# Designing a nanobody against ClpS

The target is the ATP-dependent Clp protease adapter protein ClpS, from Pseudomonadota.

Target sequence: MATETHGDVVLEAEKSKLKPPPMFKVILLNDDFTPMDFVVAVLQTFFSMNREQATKIMLKVHMDGAGVCGVYTSDVATAKVEQVVTFARKHEHPLRCVMEET

Starting nanobody, numbered sequentially along the chain: QVQLQESGGGLVQAGGSLRLSCAVSGSIFGLIEMGWYRQAPGKQREFVASITNTGFIFYRDSVKGRFTISRDNAKNTVYLQMNSLKPEDTAVYYCNADFLDLDLRGTLISYWGQGTQVTVSS

Predicted complex (target, then binder):
């Protein structure tokens, strides 16, 4: 309910409608030390993949050096990266996870 | 409010067995992983075993084949069956649970129990 139009409020609403928020890929990077089973666990736990989907992405990370896990807004992508890195370090793996604007 | 309660520690001769339990009270919404760490006097706390909400199980190499972690979802309880115990397994064992805190943008938050002493005599 916009009860009354104020210049600042109206301008912010118009600006938001004219430009969609930027979206970010969350990407796992290959390394020589993180076990493949661990990568599958990450994908199922934090990216809601079933085993078949997670295995496919794990193989892409292994073969191509990188795999896209999902696409999210900045805040969600940042949270996903932090969750993955924290979980990996807990289990003493150097797995890298980054985000990249699409 | 999440609380963890360990039980099952004690004194046992080398080669013996113990079963640790850890019950979660409160909401389990956001639970990602539960497990066990241990700390011997003068040493850093070290990972022992864990199980994720999706069923992945991890073990420290030195306990593989001797320890088994399991979970009873109906009781929100994780168990650590410890067989073929050695004096080097002597430590305080801590239950750990990691949650996604949805109020903090999905930040991982760790909860810890008070610990239960396991002593393995030679």
């Amino acid at each position: 309910m916009a009860t009354e139009t104020h210049g600042d409020v109206v301008l912010e609403a118009e600006k938001s409608k004219l430009k969609p928020p930027p979206m970010f890929k969350v990407i796992l990077l290959n390394d020589d030390f993180t076990p493949m089973d661990f990568v599958v666990a990450v994908l199922q736990t934090f990216f809601s993949m079933n085993r078949e989907q997670a295995t496919k992405i794990m193989l892409k990370v292994h073969m191509d050096g990188a795999g896209v896990c999902g696409v999210y807004t900045s805040d969600v992508a940042t949270a996903k990266v932090e969750q993955v890195v924290t979980f990996a370090r807990k289990h003493e793996h150097p797995l890298r996870c980054v985000m990249e604007e699409t | 409010q999440v609380q963890l309660q360990e039980s099952g520690g004690g004194l046992v001769q080398a080669g013996g067995s113990l079963r640790l339990s850890c019950a979660v009270s409160g909401s389990i919404f956001g639970l990602i992983e539960m497990g066990w760490y241990r700390q011997a006097p003068g040493k850093q706390r070290e990972f022992v075993a864990s199980i994720t909400n999706t069923g992945f199980i991890f073990y420290r190499d030195s306990v593989k084949g001797r320890f088994t972690i399991s979970r009873d979802n109906a009781k929100n309880t994780v168990y650590l069956q410890m067989n073929s115990l050695k004096p080097e397994d002597t430590a305080v064992y801590y239950c750990n649970a990691d949650f996604l805190d949805l109020d903090l943008r999905g930040t991982l938050i760790s909860y810890w129990g008070q610990g239960t002493q396991v002593t393995v005599s030679s």

All structures and effects described here are computed, not measured in experiments.

## 1. Phe56→Leu

Problem: What does Phe56→Leu, in the nanobody's CDR2 loop, do to the starting design?

Solution: The mutant is a much poorer predicted binder. Phe56 rests against the target's Val40, Ala41 and Gln44, whereas leucine meets Phe38 instead. The nanobody's Tyr37 and Asn96 also lose the target's Lys90, and its Phe47 loses His91. A broad aromatic ring may help seat the whole interface.

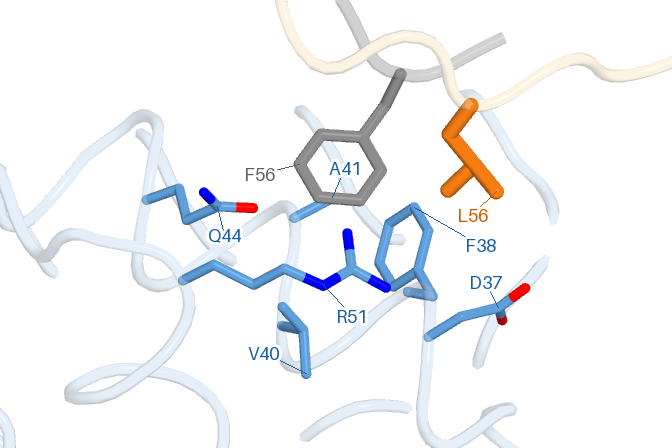
Phe56→Leu near the target's Phe38, Val40, Ala41 and Gln44, with the old side chain gray, the new one orange and target residues blue. Here and below, any dashes link polar atoms that lie close in one sampled model; the text follows the consensus of the predictions, so the two can differ.

## 2. Glu33→Ser

Problem: How does Glu33→Ser in CDR1 fare?

Solution: It is predicted to be very harmful. Glu33 lies against the target's Phe87, forms a salt bridge with Lys90 and hydrogen-bonds to His91. Serine is shorter and uncharged, but the mutant cannot be placed reliably on the target, so the cause is uncertain.

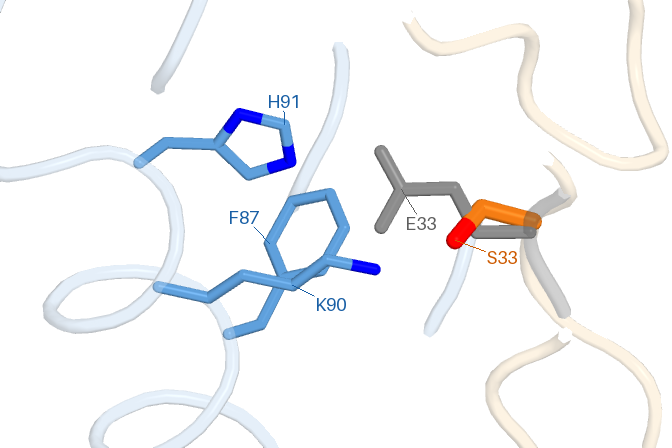
Glu33→Ser overlaid on the earlier design's pose, with the target's Phe87, Lys90 and His91.

## 3. Leu102→Pro

Problem: What follows from Leu102→Pro in CDR3?

Solution: The replacement is predicted to be harmless, but brings no clear gain and is not kept. Neither residue touches the target consistently, which may explain the tolerance. Elsewhere, the nanobody's Phe58 gains contact with the target's Phe87.

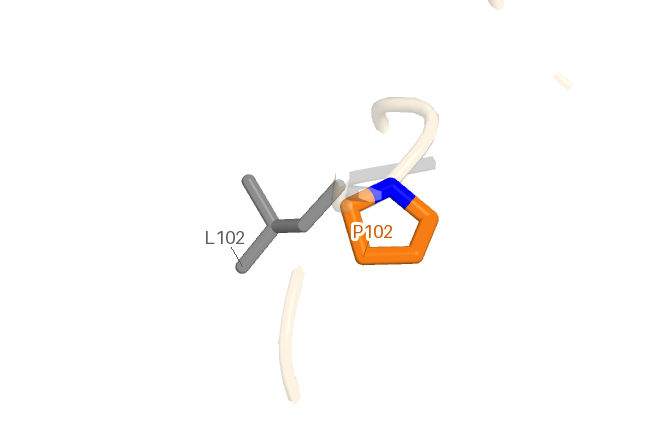
Leu102→Pro, with no target residue near enough to draw.

## 4. Thr52→Ser

Problem: What is the effect of Thr52→Ser, which removes a methyl group in CDR2?

Solution: Predicted binding is far poorer. Thr52 only grazes the target's Thr45 and Phe87, and serine makes no lasting contact. So small a loss hardly explains the result; the branched side chain may support the loop's shape.

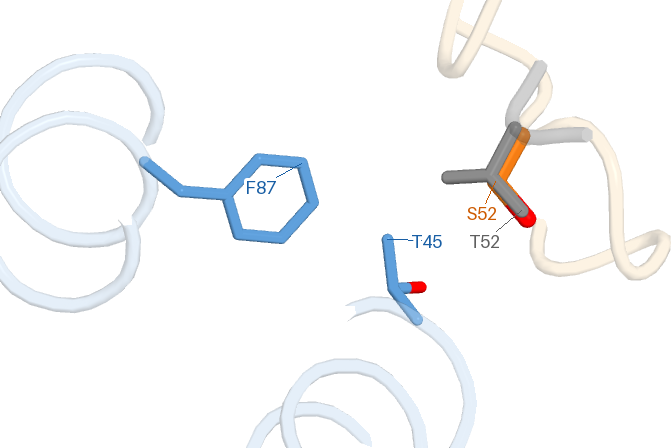
Thr52→Ser beside the target's Thr45 and Phe87.

## 5. Leu100→Ile

Problem: How does Leu100→Ile in CDR3 compare with the starting design?

Solution: This mutant is a better predicted binder and becomes the best design so far. Leucine lies against the target's Gln83, while isoleucine keeps that contact and also reaches Phe46. The two are the same size, so branching nearer the backbone probably brings nonpolar surface closer to the target's ring.

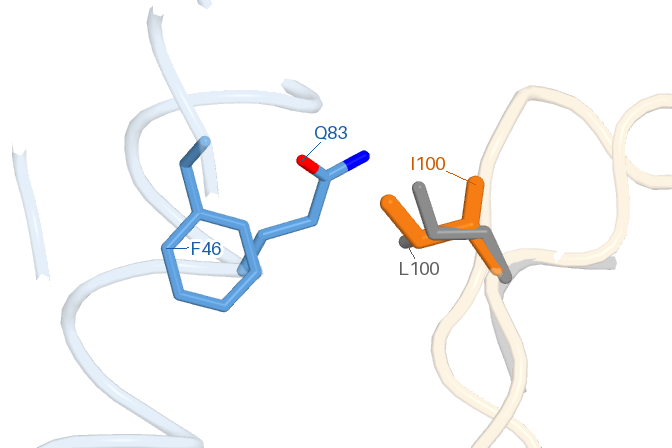
Leu100→Ile with the target's Phe46 and Gln83.

## 6. Phe56→Val

Problem: With Ile100 in place, what does Phe56→Val do?

Solution: It is predicted to be harmful. Of the target's Val40, Ala41 and Gln44, valine retains only Ala41. Like leucine, it seems unable to cover the stretch of helix that the ring spans.

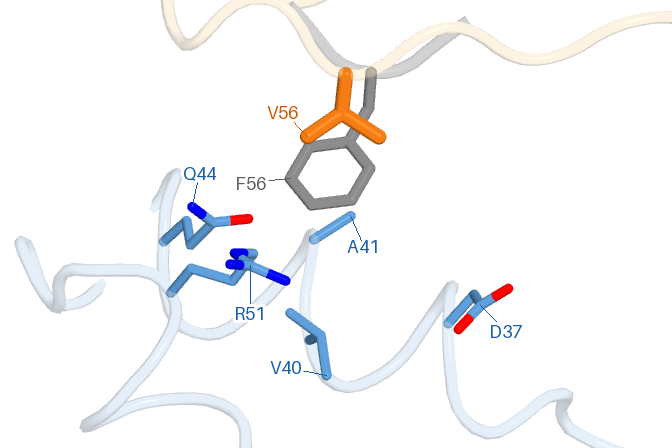
Phe56→Val facing the target's Val40, Ala41 and Gln44.

## 7. Thr54→Pro and Gly106→Asn

Problem: What happens when Thr54→Pro in CDR2 accompanies Gly106→Asn in CDR3?

Solution: The pair gives a much poorer predicted binder. Thr54 leans on the target's Gln44, whereas proline leans on Thr45. Position 106 keeps its backbone hydrogen bond to the target's Gln83. Both replacements restrict backbone freedom, and this mutant cannot separate their effects.

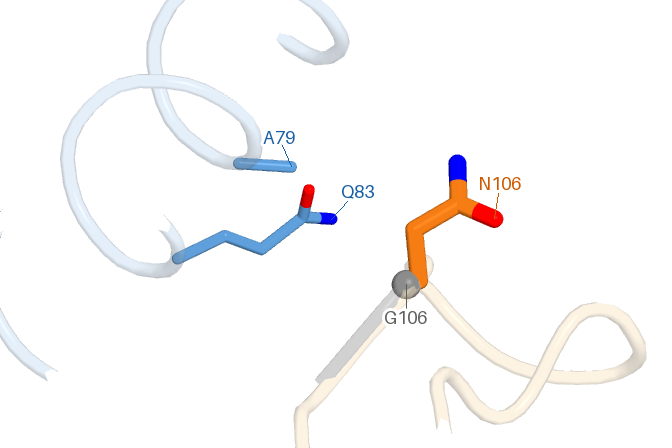
Gly106→Asn near the target's Ala79 and Gln83.

## 8. Asn53→Ser

Problem: How does the design respond to Asn53→Ser in CDR2?

Solution: Predicted binding is about the same, and the best design so far stands. Asn53 merely brushes the target's Thr45, and serine has no consistent partner, so little seems to depend on that contact.

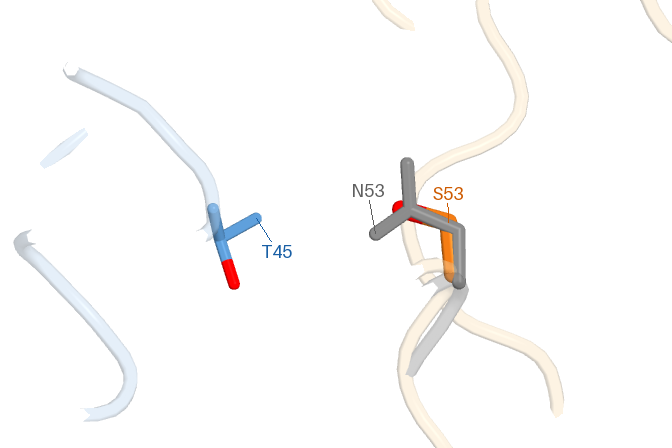
Asn53→Ser next to the target's Thr45.

## 9. Phe58→Gly

Problem: What comes of Phe58→Gly in CDR2?

Solution: The mutant is a far poorer predicted binder. Phe58 nestles against the target's Phe38 and His91, while glycine scarcely reaches His91. The nanobody's Phe56 shifts from the target's Val40 and Gln44 to Asp37 and Phe38, suggesting that one ring helps position the other. A new salt bridge from the nanobody's Arg105 to the target's Asp75 does not compensate.

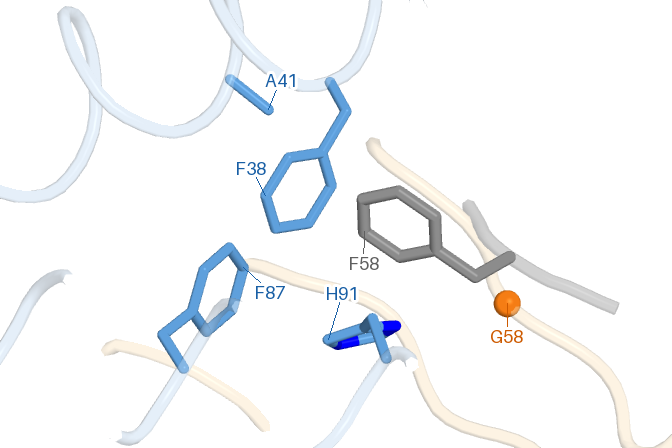
Phe58→Gly with the target's Phe38, Ala41, Phe87 and His91.

## 10. Thr54→Pro and Phe58→Leu

Problem: How do Thr54→Pro and Phe58→Leu fare together?

Solution: They are predicted to be very harmful. Leu58 still contacts the target's Phe38 and His91, but position 54 again trades Gln44 for Thr45. The nanobody's Phe56 leaves the target's Val40 and Gln44 for Asp37. Either replacement could be disturbing how CDR2 sits.

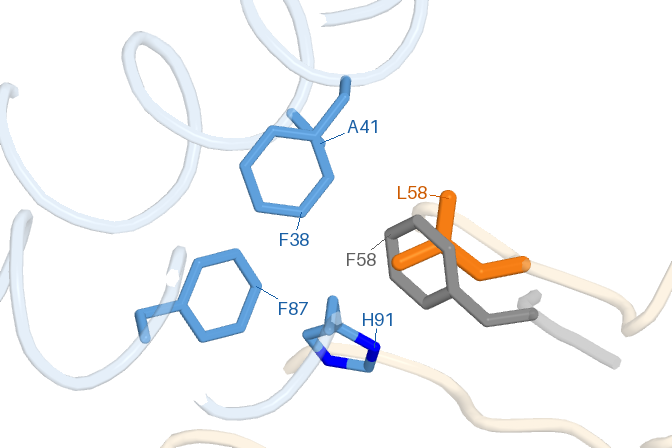
Phe58→Leu among the target's Phe38, Ala41, Phe87 and His91.

## 11. Phe58→Tyr

Problem: What does adding a hydroxyl through Phe58→Tyr do?

Solution: It makes a much poorer predicted binder. The ring still meets the target's Phe38 and His91, and the nanobody's Arg105 gains a salt bridge to Asp75. However, the nanobody's Tyr37 and Asn96 lose the target's Lys90, and its Phe47 loses His91. The site may have no room for a polar tip unless the nanobody shifts.

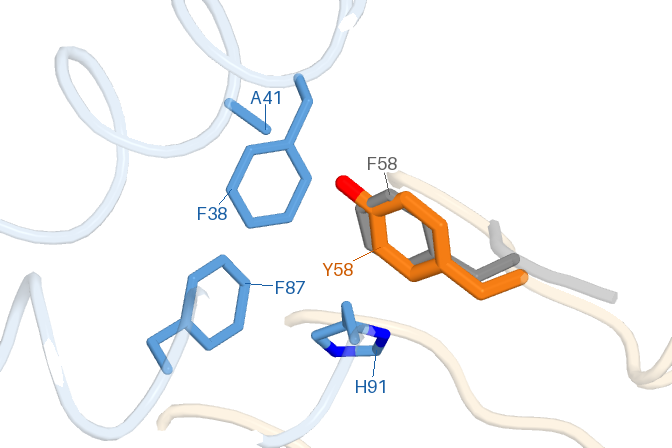
Phe58→Tyr with the target's Phe38, Ala41, Phe87 and His91.

## 12. Ile32→Leu and Asp98→Gly

Problem: What results from Ile32→Leu in CDR1 with Asp98→Gly in CDR3?

Solution: Predicted binding is far poorer, and no dependable pose emerges. Ile32 sits against the target's Thr45 and Phe46, and Asp98 forms a salt bridge with Lys90. The mutant reshapes a nonpolar side chain and removes a charge, and either could be responsible.

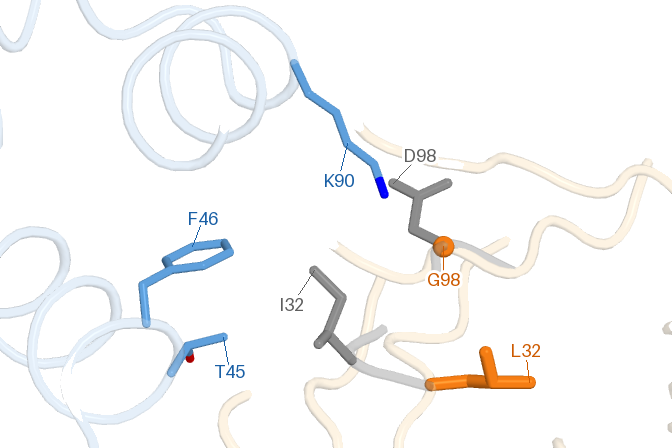
Ile32→Leu and Asp98→Gly overlaid on the earlier design's pose, with the target's Thr45, Phe46 and Lys90.

## 13. Thr52→Ser and Phe58→Leu

Problem: How does Thr52→Ser combine with Phe58→Leu?

Solution: The combination is predicted to be very harmful. Its placement is too uncertain to show what becomes of Thr52's light touch on the target's Thr45 and Phe87, or Phe58's packing against Phe38 and His91. Thr52→Ser alone was very harmful in the starting design, so leucine's share is unknown.

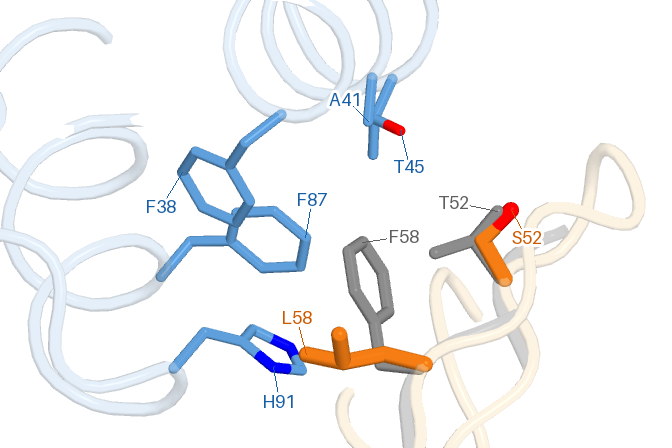
Thr52→Ser and Phe58→Leu overlaid on the earlier design's pose, with the target's Phe38, Thr45, Phe87 and His91.

## 14. Glu33→Ser and Gly106→Asn

Problem: What do Glu33→Ser and Gly106→Asn do as a pair?

Solution: They give a better predicted binder, and both join Ile100 in the best design so far. Ser33 stays against the target's Phe87 but gives up glutamate's bonds to Lys90 and His91. Asn106 preserves the backbone hydrogen bond to the target's Gln83.

Elsewhere, the nanobody's Ile32 gains the target's Phe87, its Tyr37 hydrogen-bonds to the backbone of Lys90, and its Phe47 forms a backbone hydrogen bond with Glu92. Its Leu108 loses the target's Gln83. The nanobody may be settling into a slightly different fit. Neither replacement can take the credit alone, and since serine was very harmful in the starting design, its effect appears to depend on the other residues present.

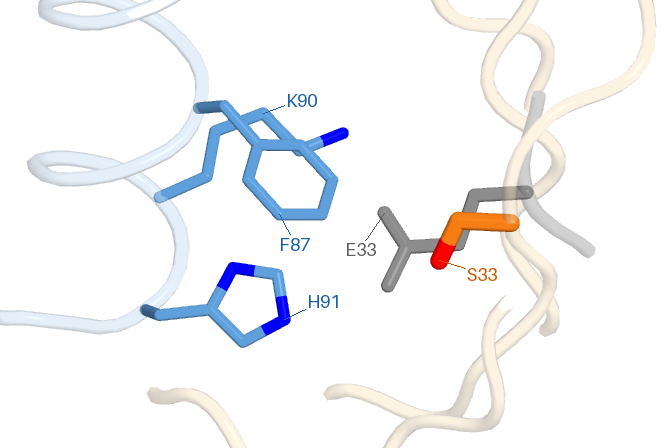
Glu33→Ser with the target's Phe87, Lys90 and His91.

## 15. Asn53→Ser and Thr54→Pro

Problem: On this new background, how do Asn53→Ser and Thr54→Pro fare?

Solution: The mutant is a poorer predicted binder. Position 53 has no regular target contact before or after. Thr54 skims the target's Gln44 and Thr45, and proline only Thr45. Serine was harmless earlier, which casts suspicion on proline.

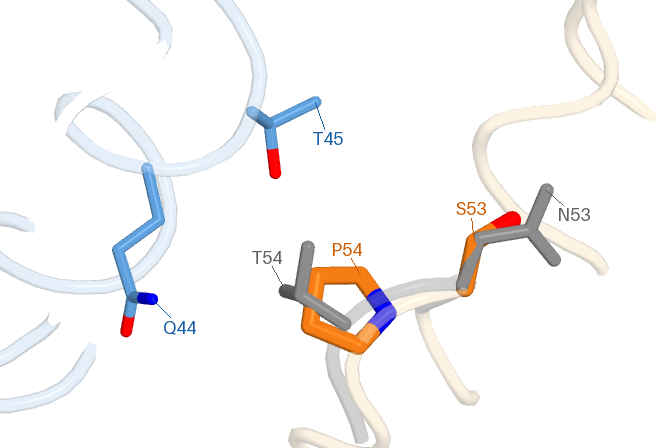
Asn53→Ser and Thr54→Pro beside the target's Gln44 and Thr45.

## 16. Thr54→Pro

Problem: What does Thr54→Pro do by itself?

Solution: It is predicted to be harmful, so proline suffices for a loss. The faint contact with the target's Gln44 again disappears, leaving Thr45. Proline lacks threonine's hydroxyl and backbone NH and may bend CDR2 unfavorably, which would fit every mutant that carries it.

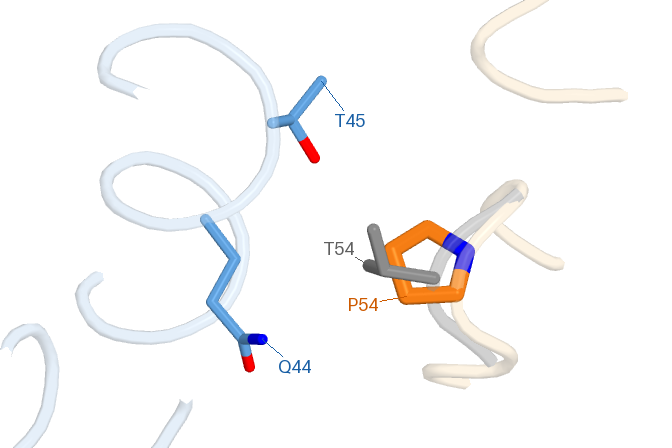
Thr54→Pro near the target's Gln44 and Thr45.

## 17. Phe56→Val

Problem: What is the effect of Phe56→Val now that Ser33 and Asn106 are present?

Solution: The mutant is again a poorer predicted binder. Phe56 now covers the target's Arg51 as well as Val40, Ala41 and Gln44, while valine only brushes Ala41 and Gln44. The ring's breadth seems to matter on this background too.

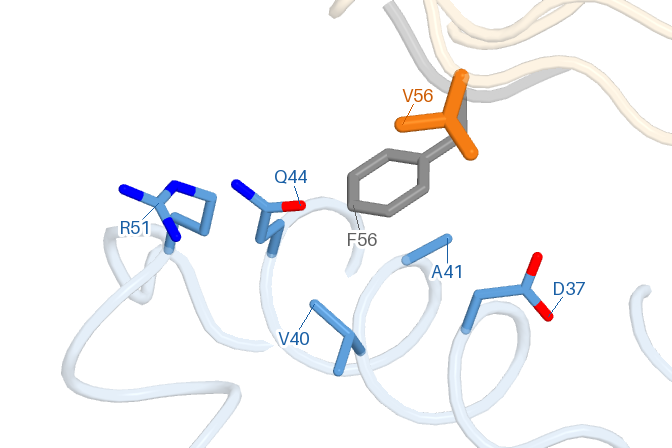
Phe56→Val with the target's Val40, Ala41, Gln44 and Arg51.

## What ClpS wants from a binder

The best design overall is mutant 14, carrying Glu33→Ser, Leu100→Ile and Gly106→Asn. It is a far better predicted binder than the starting nanobody, with a confidently modelled interface.

Final sequence: QVQLQESGGGLVQAGGSLRLSCAVSGSIFGLISMGWYRQAPGKQREFVASITNTGFIFYRDSVKGRFTISRDNAKNTVYLQMNSLKPEDTAVYYCNADFIDLDLRNTLISYWGQGTQVTVSS

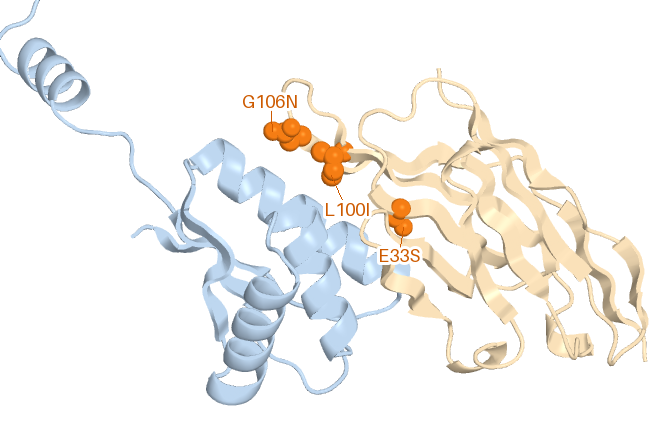
The final complex, with the target pale blue, the nanobody pale orange and the side chains that differ from the start as orange spheres.

The predictions favor phenylalanine at two nanobody positions on this largely helical site: 56, over the target's Val40, Ala41, Gln44 and Arg51, and 58, against Asp37, Phe38, Ala41 and His91. They prefer isoleucine to leucine at 100, where it reaches the target's Phe46 alongside the nanobody's Ile32. Ser33 and Asn106 are favored as a pair, in the presence of Ile100.

In the model, the target's Lys90 is met by polar partners, the nanobody's Tyr37, Asn96, Asp98 and Ser110. The nanobody's Phe47 and Ser50 engage the target's His91, its Arg60 forms a salt bridge with Glu92, and its Leu108 covers Thr86 and Phe87. None of these nanobody residues was tested singly.

The predictions disfavor leucine or valine at 56, glycine or tyrosine at 58, serine at 52, proline at 54, and Ile32→Leu combined with Asp98→Gly. Positions 53 and 102 tolerate the replacements tried, but Thr52 and Thr54 are best kept, despite how lightly they touch the target.